The target is Coatomer subunit epsilon.

Target sequence: MFLYRAYIAQRKYGVVLDDINPGAAPELQAVRMLAKYLSSEDQRYATIAEMEKKMAKSVDINNRTFLLMAASMYLYEQNTDSALRTLHQGECLECMAMSIQIFLKLDRLDLARKELKKMHEQDEDATLTQLSTAWVNLAMGGDKLQDAYYIFQEMADK

Starting binder: MSILEEIKKKMKSFIKKVLKLLEEILKLQKDNKDGDKKAKKEIAKQIEEAQEYMEEFLNLYIIAN

Modelled complex:
């Protein structure tokens, strides 16, 4: 699973499509779906339609990987409303971190801070919680910039 | 080197770029305490650049983890 997500991050979509068949486990199907979307503009409408059909069935809604891959596709389409609605269904740190990223791009620091509070309550020490804290501090600016620097410095040492 | 180690190296590179920008931002902030308009504009520009690097980091982190 993480191997195929790494191939997507390196833009090696063909490896993912060749190795994962459409009947694979639900998490692998979600990764393959994103690879299919990113690999060809010609397939993007069809892939979005497939994703929305699966979401309507509610079969993959509890699948964290599906929610993340679907939200990524909506963000590529510049459909922030659908991305946020998709992410709101998840209660994982990854979904919250992506939501914060979107809120910051929308200049909604108030919503980003609210979401960050949820992350702290769930897992204060998690890497994503610390990264998201540094992001919000960066967006707040002023005296928070030093706090952001210390967090990123600690991350660089890892 | 595995593909996962290459991803980790890229992620660390983005964090180092953010750190370098923050060092410059903090210096500008310190050198221009009185709120010089040009310094504030440059600080805001560099914060935006740092946020772009962090966006790339998050995309790698979420997809690769």
């Amino acid at each position: 699973m993480f191997l195929y997500r790494a191939y997507i991050a390196q833009r090696k979509y063909g490896v993912v499509l060749d190795d994962i068949n459409p009947g694979a486990a639900p998490e692998l199907q979600a990764v393959r779906m994103l690879a299919k979307y990113l690999s060809s503009e010609d397939q993007r409408y069809a892939t979005i339609a497939e994703m929305e059909k699966k979401m309507a069935k509610s079969v993959d809604i509890n699948n964290r990987t599906f929610l993340l891959m679907a939200a990524s596709m909506y963000l590529y389409e510049q459909n922030t409303d659908s991305a946020l609605r998709t992410l709101h269904q998840g209660e994982c740190l990854e979904c919250m971190a992506m939501s914060i990223q979107i809120f910051l791009k929308l200049d909604r620091l108030d919503l980003a801070r609210k979401e960050l509070k949820k992350m702290h309550e769930q897992d204060e020490d998690a890497t994503l919680t610390q990264l998201s804290t540094a992001w919000v501090n960066l967006a707040m600016g002023g005296d928070k910039l030093q706090d952001a620097y210390y967090i990123f410095q600690e991350m660089a040492d890892k | 080197m595995s593909i996962l180690e290459e991803i980790k190296k890229k992620m660390k590179s983005f964090i180092k770029k953010v750190l370098k920008l923050l060092e410059e931002i903090l210096k500008l902030q310190k050198d221009n305490k009185d709120g010089d308009k040009k310094a504030k504009k440059e600080i805001a520009k560099q914060i935006e650049e740092a946020q772009e690097y962090m966006e790339e980091f998050l995309n790698l982190y979420i997809i690769a983890n």

All structures here, and every gain, loss or tie in binding, are computed estimates rather than measurements.

## Mutant 1: L4F, K12R, Q29S

In the starting binder, our first reference, Leu4 rests on target Ala6, Lys12 grazes target Lys158, and Gln29 hydrogen-bonds to the target's Gly142 backbone. In this mutant, predicted recognition of the target is poorer. Phe4 adds target Phe2 and Leu3, Arg12 stays peripheral, and Ser29 loses the hydrogen bond. No single substitution can be blamed.

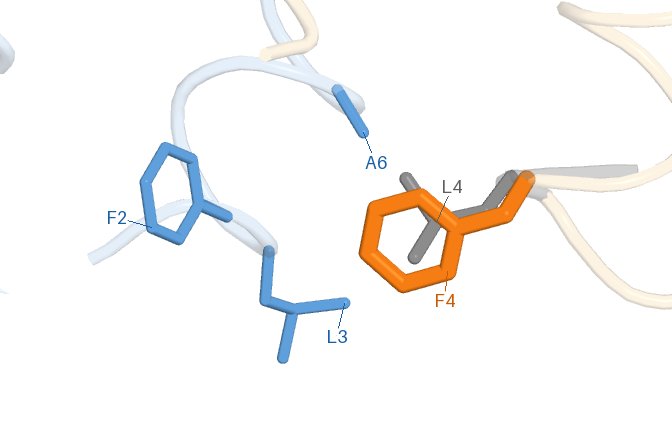
L4F beside target Phe2, Leu3 and Ala6, with the old side chain gray, the new one orange and target residues blue. These views use one predicted model apiece and draw its polar contacts as dashes; the description keeps to bonds found in a majority of the models.

## Mutant 2: V18F

Binder Val18 sits against target Phe152. Of the reference and V18F, the better predicted binder is the reference. The ring reaches target Leu138 too, but binder Leu22 comes off Phe152, suggesting that the bulk displaces a useful neighbor.

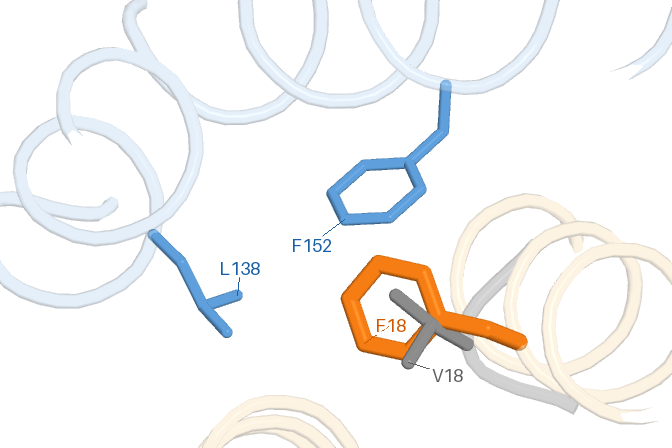
V18F with target Leu138 and Phe152.

## Mutant 3: A64L

Ala64, near the binder's C-terminus, only brushes target Phe2 and Arg5. The prediction for A64L is no effect on binding. Leucine merely skims Phe2, apparently finding nowhere to bury itself, and is not kept.

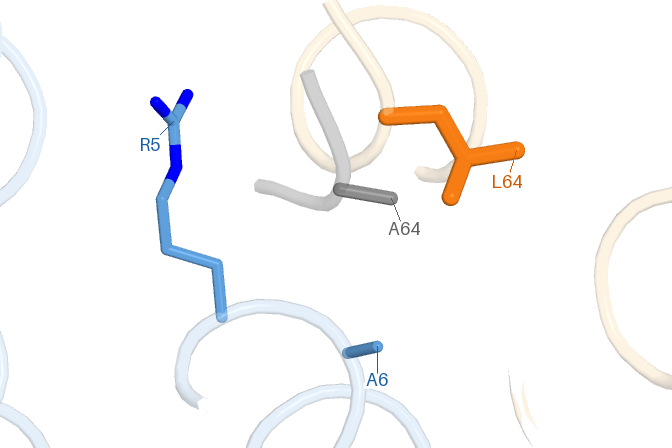
A64L near target Arg5 and Ala6.

## Mutant 4: A50H

Ala50, on the binder's second helix, lightly touches target Leu138. With A50H, the modelled hold on the target loosens. Histidine finds no stable partner, and binder Gln51 leaves Leu138. The larger, polar ring may disturb local packing while offering nothing in return.

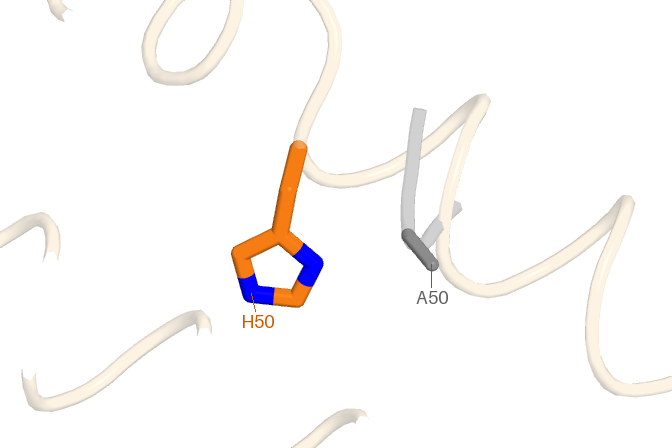
A50H, with the old binder laid onto the new pose and no target residue close enough to draw.

## Mutant 5: L22F

Binder Leu22 nestles among target Leu138, Tyr149 and Phe152. With L22F, computed association is disfavored relative to the reference. Phenylalanine retains those partners and adds target Ala148, so the local contacts don't explain the loss. Perhaps a rigid ring fits this hydrophobic patch less comfortably than leucine.

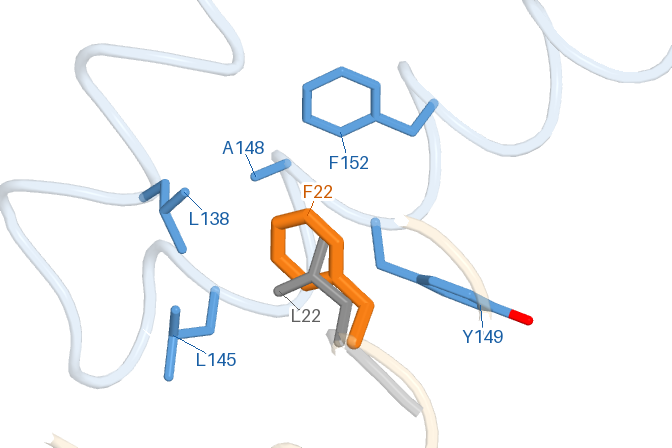
L22F among target Leu138, Ala148, Tyr149 and Phe152.

## Mutant 6: L58E

Binder Leu58 lies against target Ala97, Gln101 and Trp135. L58E is predicted to be a probably neutral change, so leucine stays. Glutamate hydrogen-bonds to Gln101 and touches target Leu128 and Leu131; the new bond may offset the cost of putting a charge in greasy surroundings.

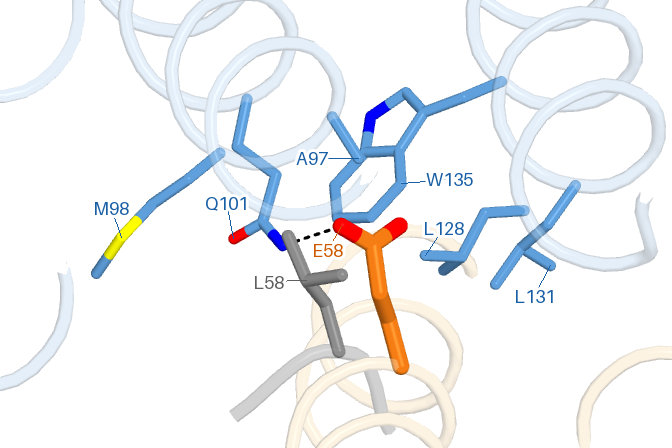
L58E with target Ala97, Gln101, Leu128, Leu131 and Trp135.

## Mutant 7: V18A, Q29K, M54A

Binder Val18 meets target Phe152, Gln29 bonds to target Gly142, and Met54 spans target Leu131, Trp135 and Phe152. Predicted recognition is poorer in this mutant. Lys29 preserves the backbone bond, but Ala18 loses steady contact and Ala54 retains only Phe152. Lost hydrophobic packing is the likely cause, though the substitutions cannot be separated.

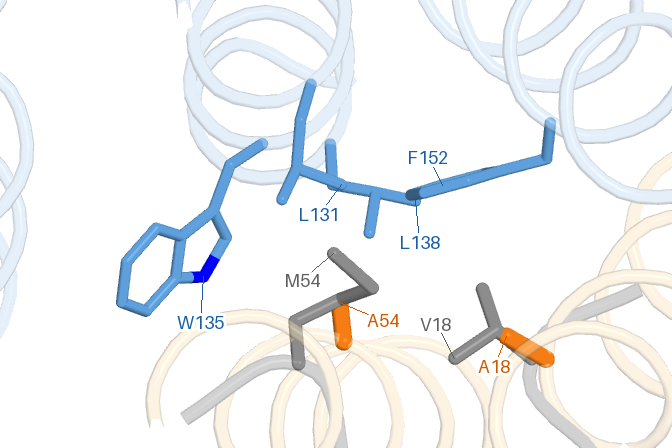
M54A and V18A with target Leu131, Trp135 and Phe152.

## Mutant 8: I3K, I7V, I63V

Together these binder isoleucines cover target Arg5, Ala6, Tyr7, Ala9 and Gln10. Between reference and mutant, neither is predicted to bind better, and the reference stands. Packing thins and Lys3 approaches the like charge of target Lys12, but a new hydrogen bond from binder Glu6 to target Gln10 may compensate.

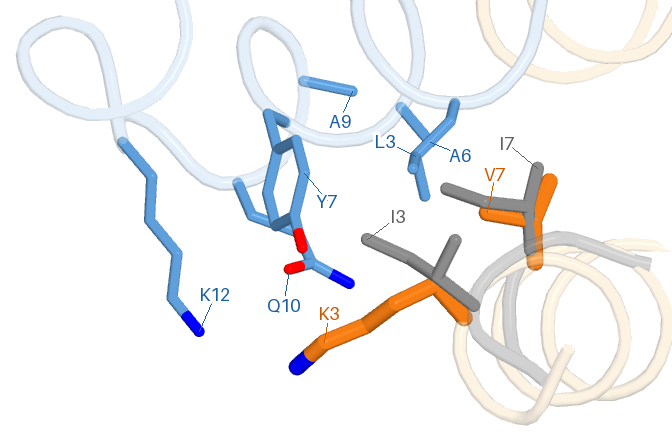
I3K and I7V with target Ala6, Tyr7, Ala9, Gln10 and Lys12.

## Mutant 9: L26F

Leu26, on the binder's first helix, contacts target Leu145, Gln146 and Tyr149. The prediction for L26F is enhanced binding, and it becomes the reference. Phenylalanine keeps the same partners, while binder Leu22 gains target Leu145 and binder Gln29 loses its backbone bond. The broader ring plausibly covers this surface more fully.

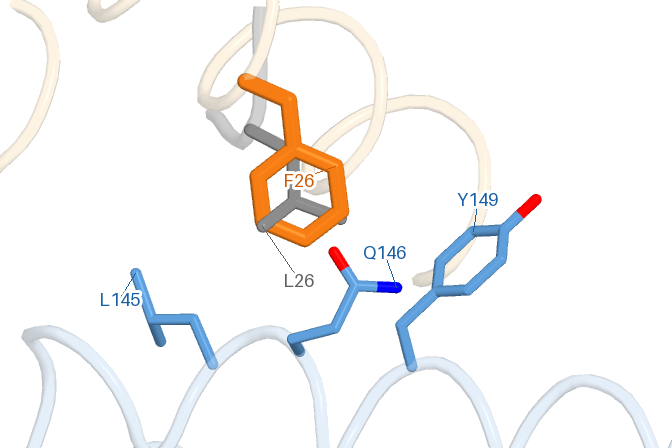
L26F against target Leu145, Gln146 and Tyr149.

## Mutant 10: Q51Y

Binder Gln51 leans on target Leu138. With Q51Y, the binder's predicted grip loosens. Tyrosine adds target Trp135 and Ala139, bonding to the latter's backbone, but binder Ile47 and Ala50 lose target Leu138, and binder Leu22 loses target Leu145. The ring seems to gain contacts at its neighbors' expense.

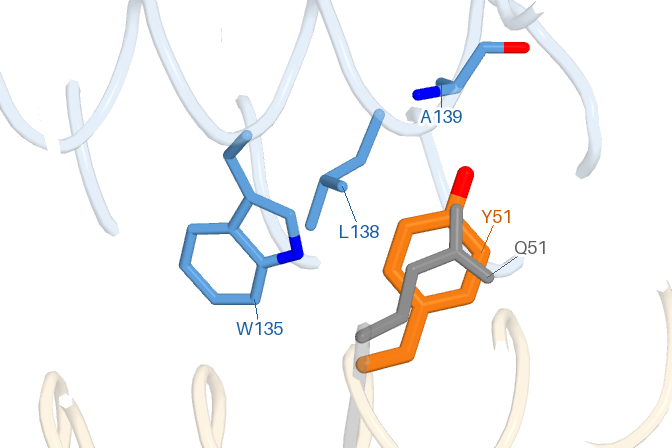
Q51Y with target Trp135, Leu138 and Ala139.

## Mutant 11: M54I

Binder Met54 lies across target Leu131, Trp135 and Phe152. With M54I, modelled association is favored over the reference, and the substitution carries forward. Isoleucine holds the same partners, and binder Phe57 gains target Met155, among other shifts. A less flexible hydrophobic side chain may settle here at lower cost.

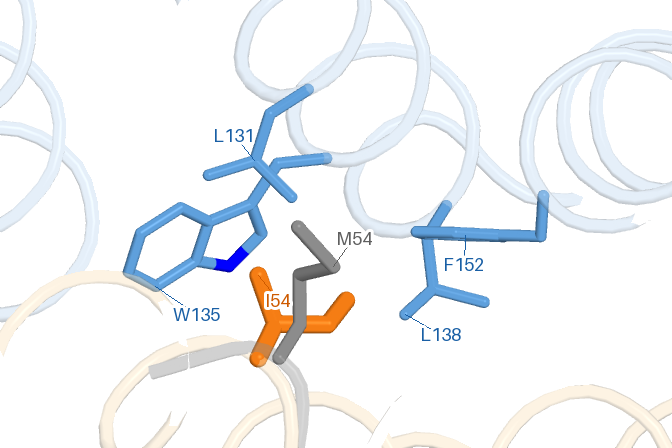
M54I with target Leu131, Trp135 and Phe152.

## Mutant 12: I25F, I63L, N65I

Binder Ile25 grazes target Leu145, and Asn65 grazes target Phe2 and Arg5. Binder Ile63 touches target Ile8 and Ala9, its backbone bonding to Arg5. By prediction, this is probably a far worse binder. Yet Phe25 settles onto Leu145, Leu63 adds target Met69, and Ile65 remains marginal. These contacts do not account for so large a drop.

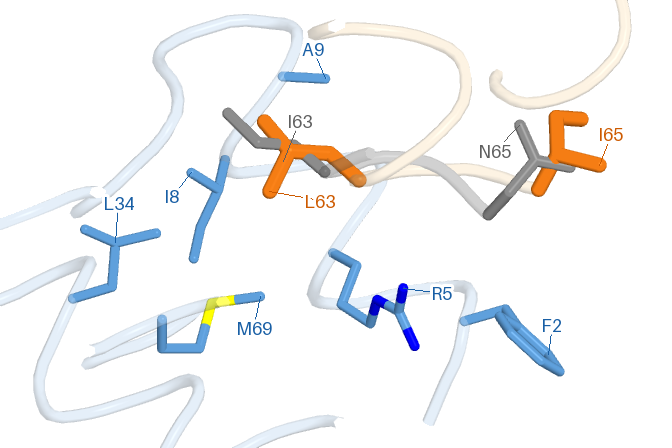
I63L and N65I with target Phe2, Arg5, Ile8, Ala9 and Met69.

## Mutant 13: I54L, F57Y, N59Q

Binder Ile54 contacts target Leu131, Trp135 and Phe152; Phe57 contacts target Leu131 and Met155; Asn59 brushes target Gln101. Predicted recognition is better, and all three substitutions enter the reference. Leu54 releases Leu131, Tyr57 keeps its partners, and Gln59 hydrogen-bonds to target Tyr76. Glutamine's longer reach may help, but its contribution is not isolated.

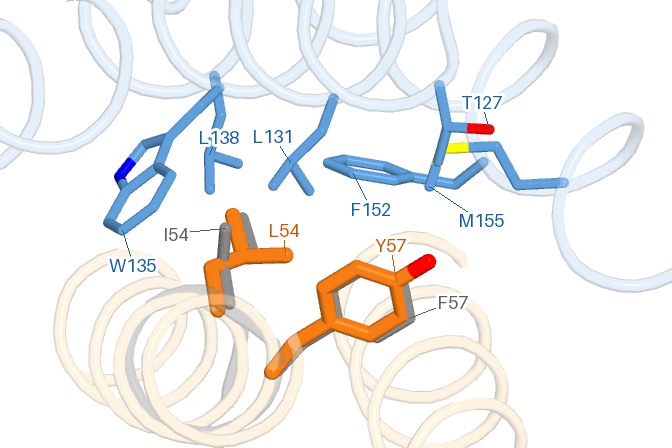
I54L and F57Y with target Leu131, Trp135, Phe152 and Met155.

## Mutant 14: I3P, I15L, Q51S

Binder Ile3 covers target Ala6, Tyr7 and Gln10; Ile15 covers target Phe152, Met155 and Ala156; Gln51 hydrogen-bonds to target Trp135. Neither mutant nor reference is the better predicted binder, so nothing carries forward. Pro3 retains only Gln10, Leu15 loses Phe152, and Ser51 preserves the bond. The lost packing appears dispensable.

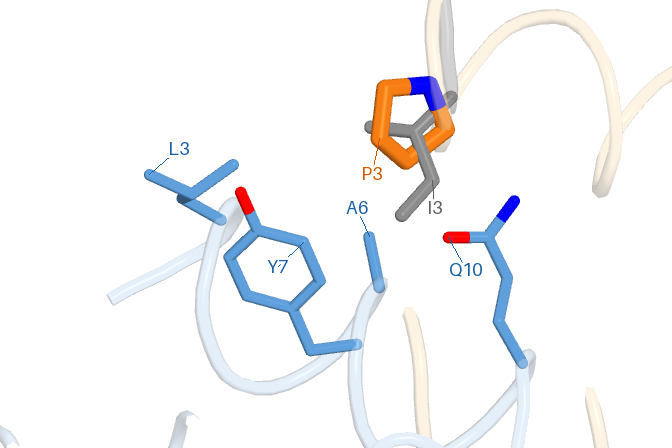
I3P with target Ala6, Tyr7 and Gln10.

## Mutant 15: E23R, I25M, E55D

Binder Glu23 hydrogen-bonds to target Tyr149, Ile25 skims target Leu145, and Glu55 rests on target Gln101 and Trp135. The computed verdict is unchanged binding, and the reference stays. Arg23 still bonds to Tyr149, Met25 engages Leu145, and Asp55 bonds to Gln101 and forms a salt bridge with target Lys105. Losses elsewhere, including binder Gln59's hydrogen bond, may cancel these gains.

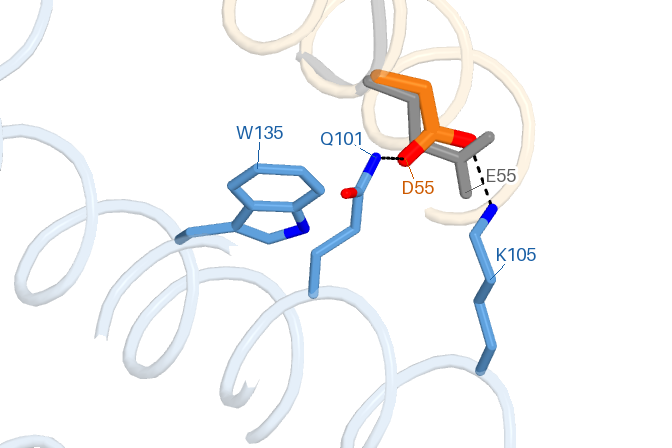
E55D with target Gln101, Lys105 and Trp135.

## Mutant 16: V18I

Binder Val18 still abuts target Phe152. With V18I, the expected hold on the target weakens. Isoleucine keeps that contact, but amid other rearrangements binder Leu22 leaves target Leu138 and binder Gln51 loses its bond to target Trp135. As with phenylalanine, extra volume here seems to unsettle nearby packing.

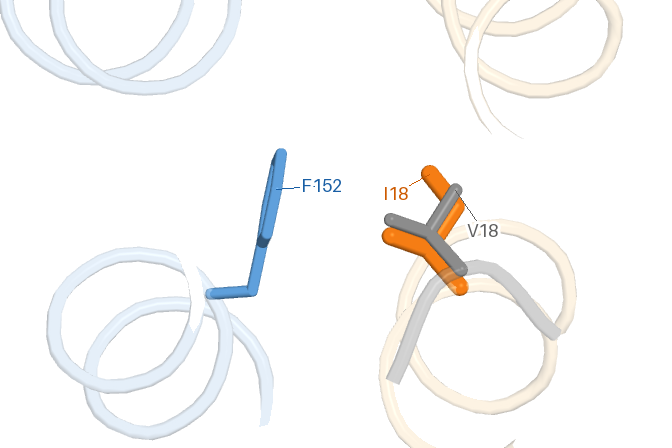
V18I against target Phe152.

## Mutant 17: I3P, I25M, E55D

Binder Ile3 meets target Ala6, Tyr7 and Gln10; Ile25 grazes target Leu145; Glu55 meets target Gln101 and Trp135. Predicted association is on par with the reference, which is retained. Met25 again engages Leu145 and Asp55 pairs with target Lys105, while Pro3 nearly disengages. The salt bridge apparently brings no net benefit in this combination either.

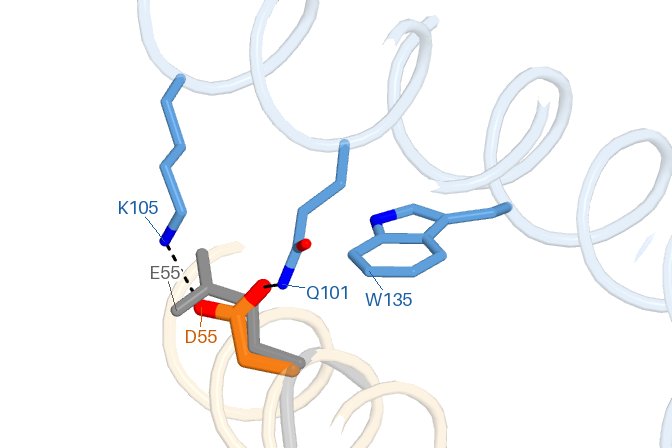
E55D beside target Gln101, Lys105 and Trp135.

## Mutant 18: I15L, F26L, N65S

Binder Ile15 touches target Phe152, Met155 and Ala156; Phe26 touches target Leu145, Gln146 and Tyr149; Asn65 brushes target Phe2 and Arg5. The change is computed to be probably neutral and is not adopted. Leu15 loses Phe152, Leu26 keeps its partners, and Ser65 stays marginal. Binder Gln29 regains its bond to target Gly142. Phenylalanine's earlier advantage may depend on context, or be offset by the other substitutions.

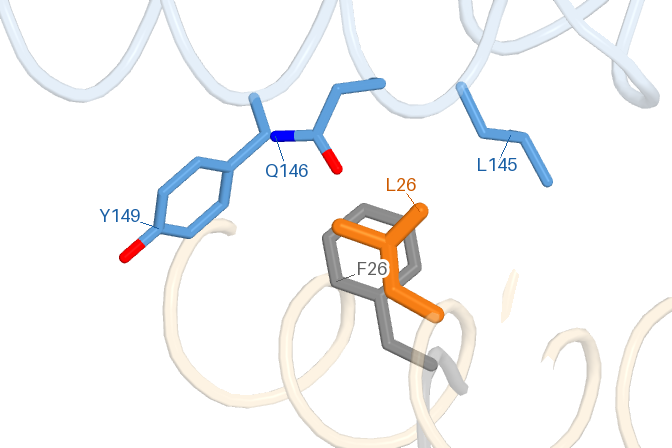
F26L with target Leu145, Gln146 and Tyr149.

## Mutant 19: I3P

Binder Ile3, lying on target Ala6, Tyr7 and Gln10, now changes alone. Predicted recognition is intact, and the reference stands. Proline touches only Gln10, suggesting that this packing matters little; a helix also generally tolerates proline in its first turn.

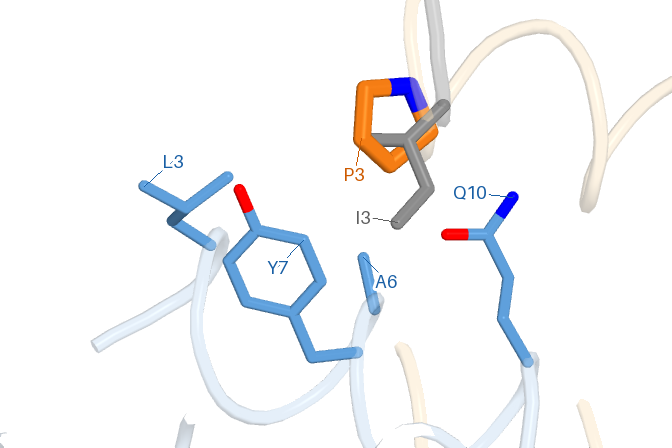
I3P beside target Ala6, Tyr7 and Gln10.

## The resulting design

The best design is mutant 13, carrying L26F, M54L, F57Y and N59Q relative to the start. It is predicted to bind far better than the starting binder, with a confidently modelled interface.

Final sequence: MSILEEIKKKMKSFIKKVLKLLEEIFKLQKDNKDGDKKAKKEIAKQIEEAQEYLEEYLQLYIIAN

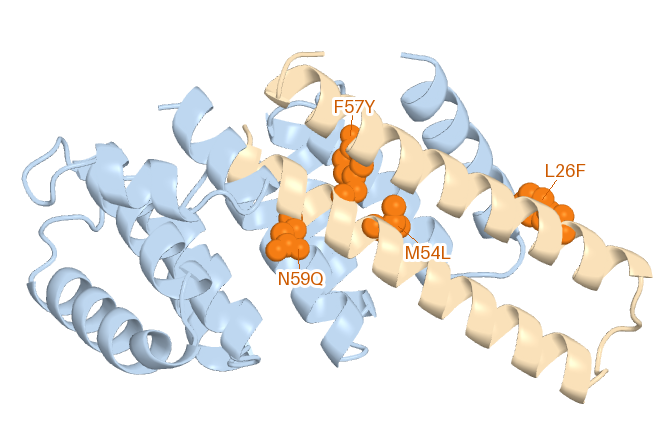
The final complex, with the target pale blue, the binder pale orange and side chains that differ from the start as orange spheres.

The predictions favor a closely fitted hydrophobic face spanning both binder helices. Binder Val18, Leu19, Leu22, Phe26 and Ile47 cover the target patch around Leu138, Leu145, Tyr149 and Phe152. Position 18 prefers valine to larger residues and 22 prefers leucine to phenylalanine, whereas 26 accepts a ring and can benefit from one.

Around target Leu131 and Trp135, the favored binder has a branched aliphatic residue at 54, an aromatic at 57 and leucine at 58, although glutamate is tolerated there. Polar binder residues 23, 51 and 59 hydrogen-bond to target Tyr149, Trp135 and Tyr76 respectively, and the binder backbone at 62 and 63 engages target Arg5.

Binder positions 3 and 64 appear permissive. The predictions argue against bulky rings at 18, 22, 50 and 51, and against the combinations V18A/Q29K/M54A and especially I25F/I63L/N65I. Extra contacts alone are a poor guide on this target, particularly when they come at a neighbor's expense.